The starting design is a 74-residue minibinder that lays its first helix and a three-stranded sheet against a bacterial serine acetyltransferase. Structures and binding changes all come from a prediction model, not from the bench.

Target: MAHNTKSIELTCKLEAESLDKYRQLLPEKVEKIVESCSDTECYTHIDYDPIPSKAAVVVIIDKIREVLFPGYFSREKVDPVTLKYVIGQSVTTIFEMVSEQIINSIRHDCLKYSESCSDCVEQGQKICLDFLETIPEIRKTLATDVRATFEGDPAAKNYDEIVFSYPGIFAISVYRVAHTLYQLGVPLLPRIMTEYAHGETGIDIHNSLLDIRYSLFMLICRPTGVFQASPGCRAAPIP

Starting binder: SELEELKEKTMKEIIEVVKERLGYDDSDEELKKKIPLRVSAVTKNDDGDITQVVFHGYLPEGGWYFLVIVDKIN

The binder's third strand pairs backbone to backbone with target Ser215, Phe217, Leu219 and Cys221. Its helix covers target Leu210, Tyr214, Leu216, Met218 and Ile220, with salt bridges from binder Glu2 to target Arg213 and binder Lys9 to target Asp211. The sheet also meets a target helix around Ala148 to Gly152. All mutations are in the binder, and the parent sequence is always the best so far.

## Gln52Arg

Given Gln52Arg, the model expects improved binding. Gln52, on the second strand, only grazes target Thr141 and Arg176. The longer arginine packs against target Thr144 and hydrogen-bonds to it, so extra reach probably helps, although some neighbouring contacts are traded. This mutant becomes the parent sequence.

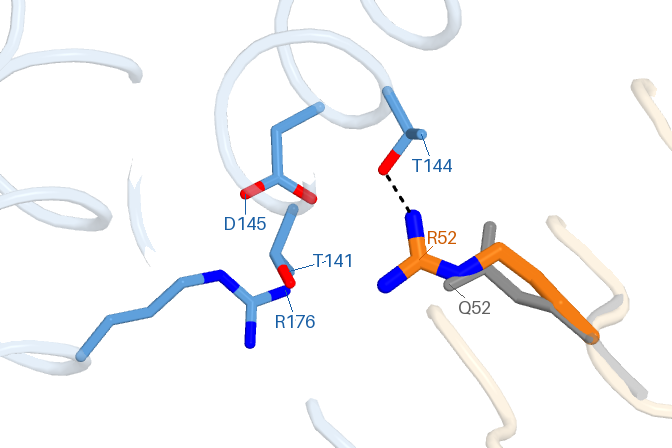
Gln52Arg near target Thr141, Thr144, Asp145 and Arg176, with the old side chain gray (overlaid on the new pose), the new one orange and the target blue. Throughout, dashed lines are the polar contacts of just the one model drawn; only those that persist from model to model count as bonds in the text.

## Lys9Val + Leu67Val

It would seem that Lys9Val + Leu67Val leaves predicted affinity lower. On the helix, Val9 still touches target Leu210 but cannot bridge to Asp211. On the third strand, Val67 keeps its backbone pairing while its side chain swaps target Leu219 for Cys233. Either shortening could be responsible, and neither is kept.

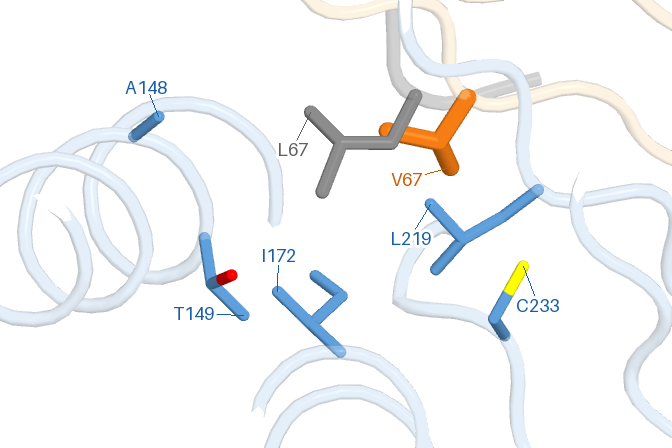
Leu67Val among target Ala148, Thr149, Ile172, Leu219 and Cys233.

## Thr43Val + Leu67Phe

After Thr43Val + Leu67Phe, predicted affinity is higher. Val43, on the first strand, just brushes target Glu151, where threonine had no steady contact. Phe67 gives up leucine's packing on target Leu219 and settles against Thr149, Gly152 and Gly232. Glycines leave room for a flat ring, making phenylalanine the likelier contributor, though it is not tested alone. Both mutations carry forward.

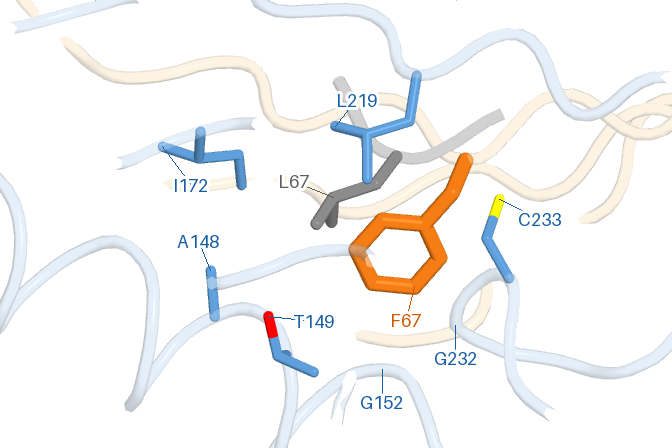
Leu67Phe with target Thr149, Gly152, Leu219 and Gly232.

## Ile73Leu

Ile73Leu against the parent sequence is predicted to be about equivalent. Both isomers, near the binder's C-terminus, pack on target Arg213, Tyr214 and Ser215 and pair with the Arg213 backbone. Branching seems to matter little here, and isoleucine stays.

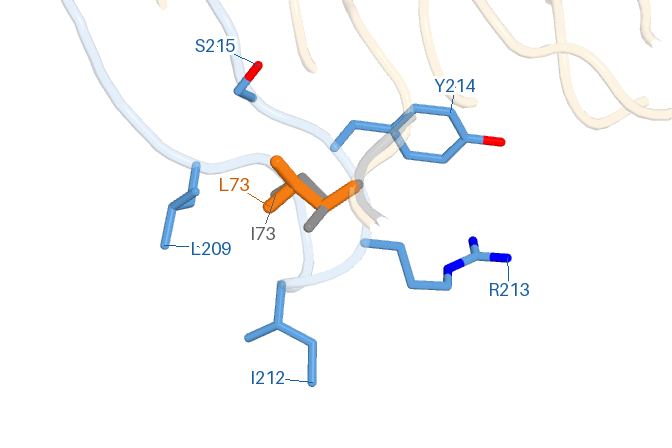
Ile73Leu beside target Arg213, Tyr214 and Ser215.

## Lys7Arg + Asp71Ser

Given Lys7Arg + Asp71Ser, expected binding is essentially unaltered. Helix position 7 has no steady target contact with either residue. Position 71 holds target Ser215 through the backbone, which serine does as well as aspartate. The parent sequence stands.

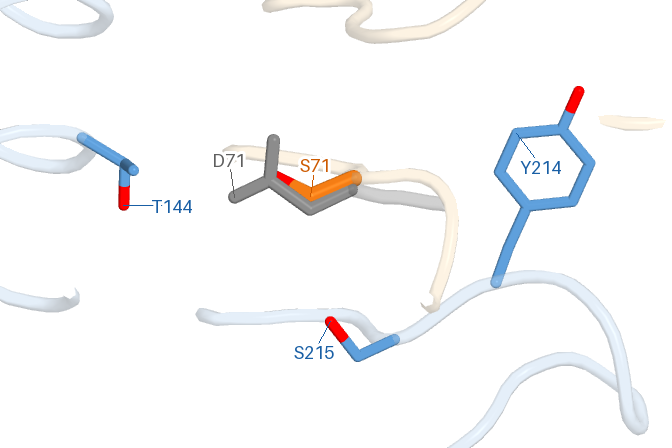
Asp71Ser near target Thr144, Tyr214 and Ser215.

## Glu2Phe + His56Gln + Trp64Asp + Ile73Met

These four mutations appear to leave predicted affinity far lower, and the model cannot place the binder reliably. In the parent sequence, Glu2 bonds to target Arg213 and Tyr214, His56 meets Gly152 and Pro231, Trp64 covers Ile220 through Arg222, and Ile73 rests on Arg213 through Ser215. Replacing a packed indole with a small acid looks costly, as does losing the salt bridge, but the effects cannot be separated. None is kept.

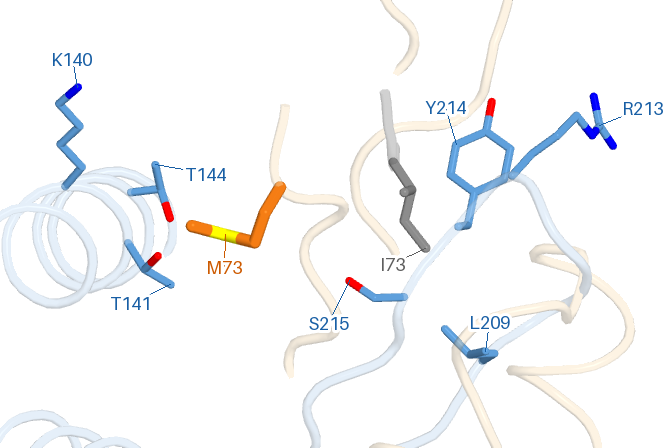
Ile73Met, overlaid on the earlier pose, near target Arg213, Tyr214 and Ser215.

## Arg52Gln

After the reversion Arg52Gln, modelled affinity is much lower. By now Arg52 packs on target Ala148 and forms a salt bridge with Glu151, despite the like charge of Arg147 nearby. Glutamine does neither and only skims target His179. The pose shifts, and binder Ser40, Ala41 and Val54 lose contacts with the target helix. Arginine seems to anchor this side of the sheet, and it stays.

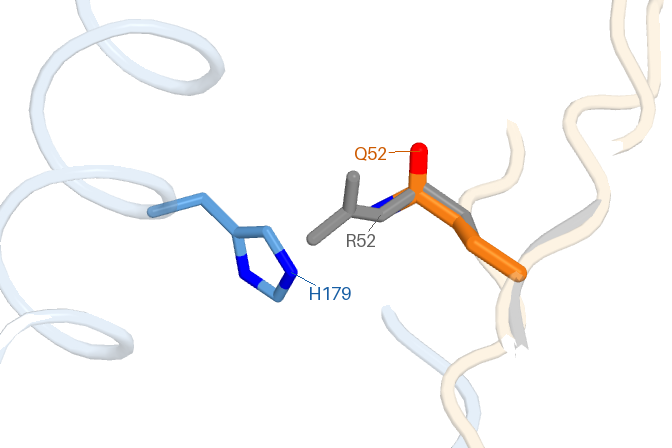
Arg52Gln near target His179, with the old binder overlaid on the new pose.

## Lys7Arg + Asp49Glu + His56Asn + Asp71Ser

Compared with the parent sequence, this mutant is predicted to bind more strongly. The contacts do not explain why. Arg7 and the loop residue Glu49 have no steady target partners, and Ser71 keeps the same backbone pairing. Asn56, on the second strand, loses histidine's hydrogen bond to target Gly152 and its packing on Pro231, touching both only lightly. Since Lys7Arg + Asp71Ser was neutral earlier, the gain probably involves position 49 or 56. All four carry forward.

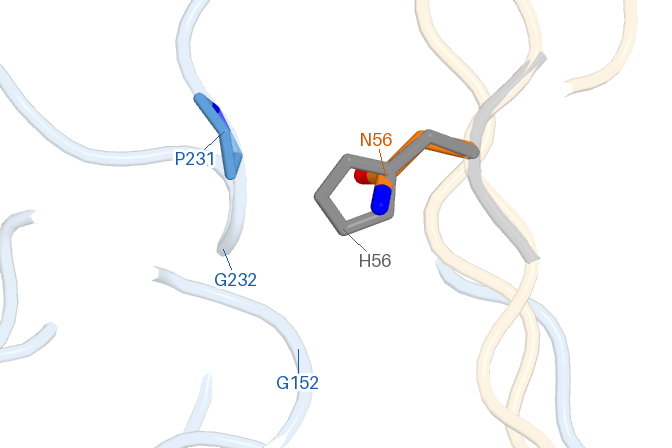
His56Asn near target Gly152, Pro231 and Gly232.

## Glu13Ile + Arg21Tyr + Arg52Tyr + Val54Ile

Given these four mutations, the model expects greatly diminished binding and finds no convincing arrangement. In the parent sequence's helix, Glu13 hydrogen-bonds to target His206 and Ser208, while Arg21 engages Asp204, Ile205 and His206. Isoleucine cannot make such bonds, and tyrosines at 21 and 52 cannot form salt bridges. Ile54 also adds bulk where valine meets target Ala148 and Gly152. Any of these could contribute, and all are dropped.

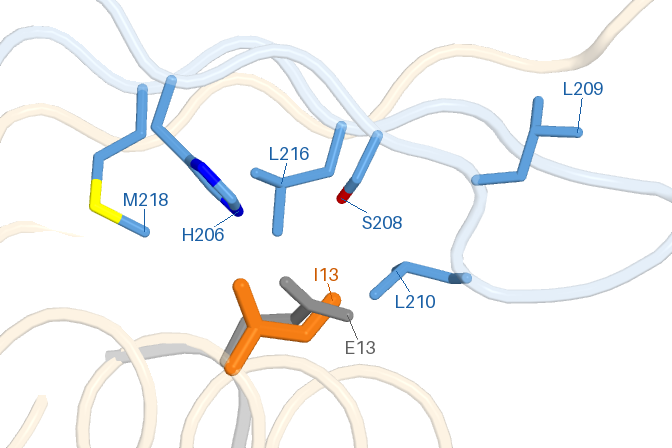
Glu13Ile, overlaid on the earlier pose, near target His206, Ser208 and Leu216.

## Lys72Arg

It would seem that Lys72Arg leaves predicted affinity about where it was. Both residues pack on target Tyr214 from the end of the third strand. Arginine also brings its charge close to target Arg213, at no evident cost. Lysine remains.

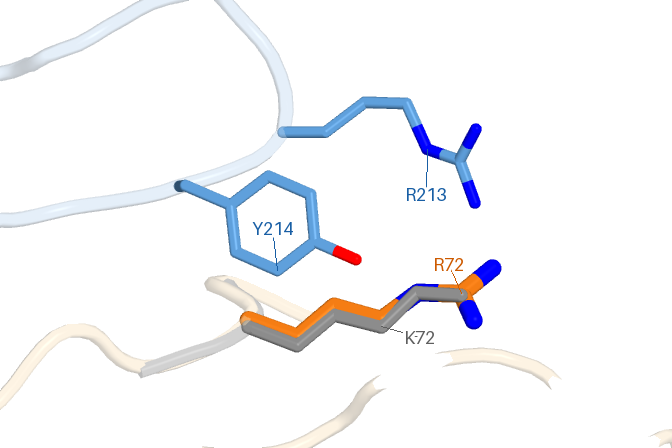
Lys72Arg beside target Arg213 and Tyr214.

## Glu13Pro + Arg52Phe

After Glu13Pro + Arg52Phe, computed affinity is far lower, with no dependable placement. Proline cannot supply Glu13's bonds to target His206 and Ser208, and may distort the binder's helix. Phenylalanine cannot pair with target Glu151, and losing Arg52 alone was already very damaging. Neither is kept.

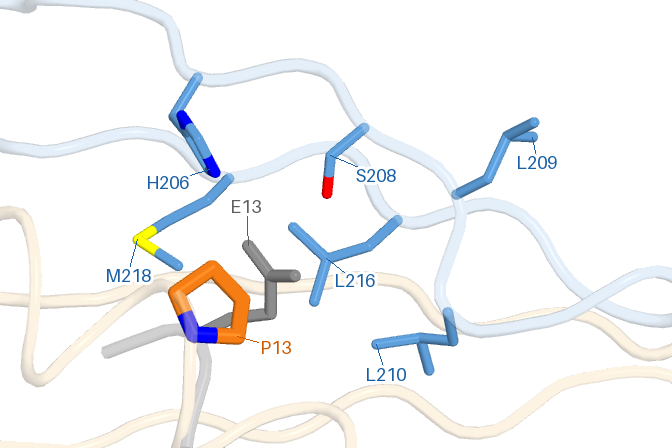
Glu13Pro, overlaid on the earlier pose, near target His206, Ser208 and Leu216.

## Glu2Tyr + Phe67Thr

Against the parent sequence, Glu2Tyr + Phe67Thr is predicted to be much weaker. Tyr2 still packs on target Tyr214, but has only a hydrogen bond to Arg213 in place of the salt bridge. Thr67 retains the backbone pairing with target Leu219 while losing the ring's packing on Thr149, Gly152 and Gly232. As with valine, a small residue may underfill this site, though both came with a second mutation. The parent sequence stands.

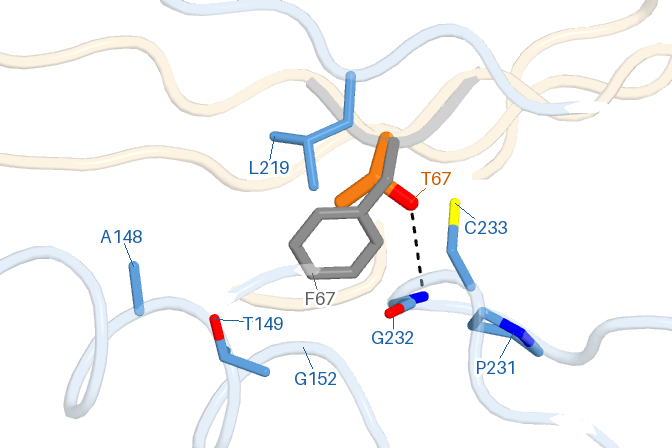
Phe67Thr with target Thr149, Gly152, Leu219 and Gly232.

## Glu2Arg + Lys9Met + Val43Met + Tyr58Asp

Given this set, expected binding is sharply diminished, and the binder's position becomes uncertain. Arg2 would put a positive charge where glutamate paired with target Arg213, and Met9 cannot bridge to target Asp211. Val43 and Tyr58 only brushed target Glu151 and Ala229, respectively, so the helix charges are the more obvious suspects. All four mutations are discarded.

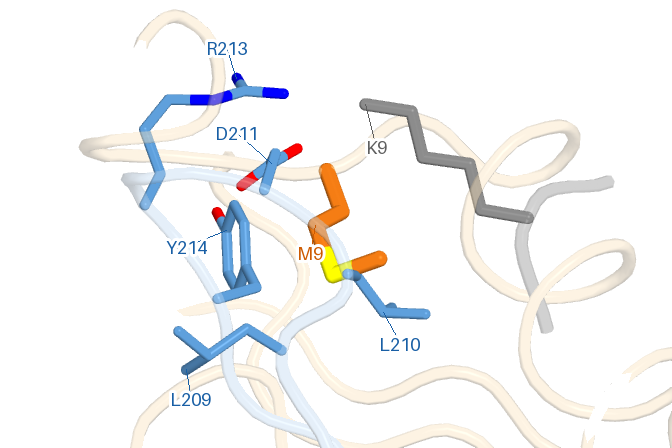
Lys9Met, overlaid on the earlier pose, near target Leu210, Asp211 and Arg213.

## Arg21Trp + Arg52Val

Arg21Trp + Arg52Val appears to leave predicted affinity far lower, and no trustworthy complex emerges. The mutant lacks the arginines that pair with target Asp204 and Glu151, which hydrophobic replacements cannot imitate. The loss at 52 might suffice, so the cost at 21 is unresolved. Both arginines stay.

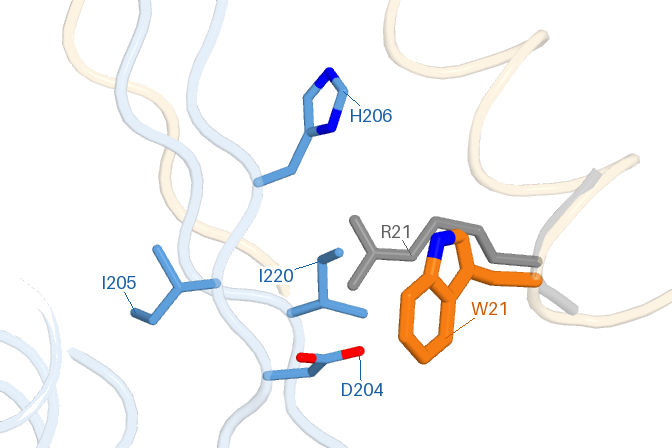
Arg21Trp, overlaid on the earlier pose, near target Asp204, Ile205, His206 and Ile220.

## Val54Ala + Phe66Trp

After Val54Ala + Phe66Trp, modelled affinity is much lower. Alanine loses valine's packing on target Ala148 and Gly152. On the third strand, Phe66 sat against target Met218 and Ile220, which tryptophan hardly reaches despite its size. Binder Arg21 also loses its bridge to target Asp204. One side chain may be too small and the other too bulky, and neither is kept.

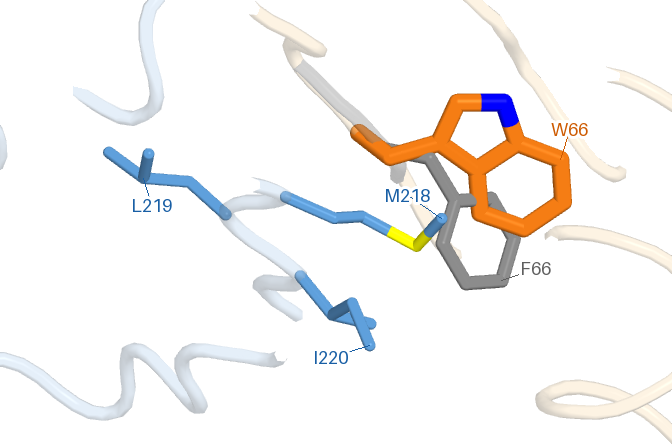
Phe66Trp beside target Met218, Leu219 and Ile220.

## What the target wants

The best design carries Lys7Arg + Thr43Val + Asp49Glu + Gln52Arg + His56Asn + Leu67Phe + Asp71Ser. It is predicted to bind far better than the start, through a confidently modelled interface.

Final binder: SELEELREKTMKEIIEVVKERLGYDDSDEELKKKIPLRVSAVVKNDDGEITRVVFNGYLPEGGWYFFVIVSKIN

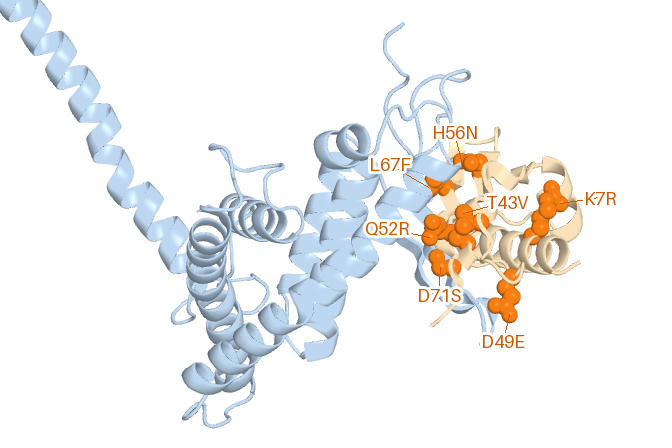
The final complex, with the target pale blue, the binder pale orange and the side chains that differ from the start as orange spheres.

The predictions favor a binder strand paired along target Ser215 to Cys221, with hydrophobic side chains on both faces. Binder Trp64, Phe66, Val68 and Val70 cover the patch formed by target Leu210, Tyr214, Leu216, Met218 and Ile220. On the other face, the favored residues are phenylalanine at 67, against target Thr149, Gly152 and Gly232, and valine at 54, against Ala148 and Gly152.

The clearest single preference is arginine at binder position 52, within reach of target Glu151. The predictions also favor keeping the helix's polar partners: binder Glu2 with target Arg213, Lys9 with Asp211, Glu13 with His206 and Ser208, and Arg21 with Asp204. That evidence comes only from combined mutations.

Binder positions 7 and 71 to 73 tolerate the modest swaps tried in isolation or as a pair. What the predictions discourage is trading the charged contacts for neutral or opposite ones, shrinking 54 or 67, putting an acid at 64, or enlarging 66.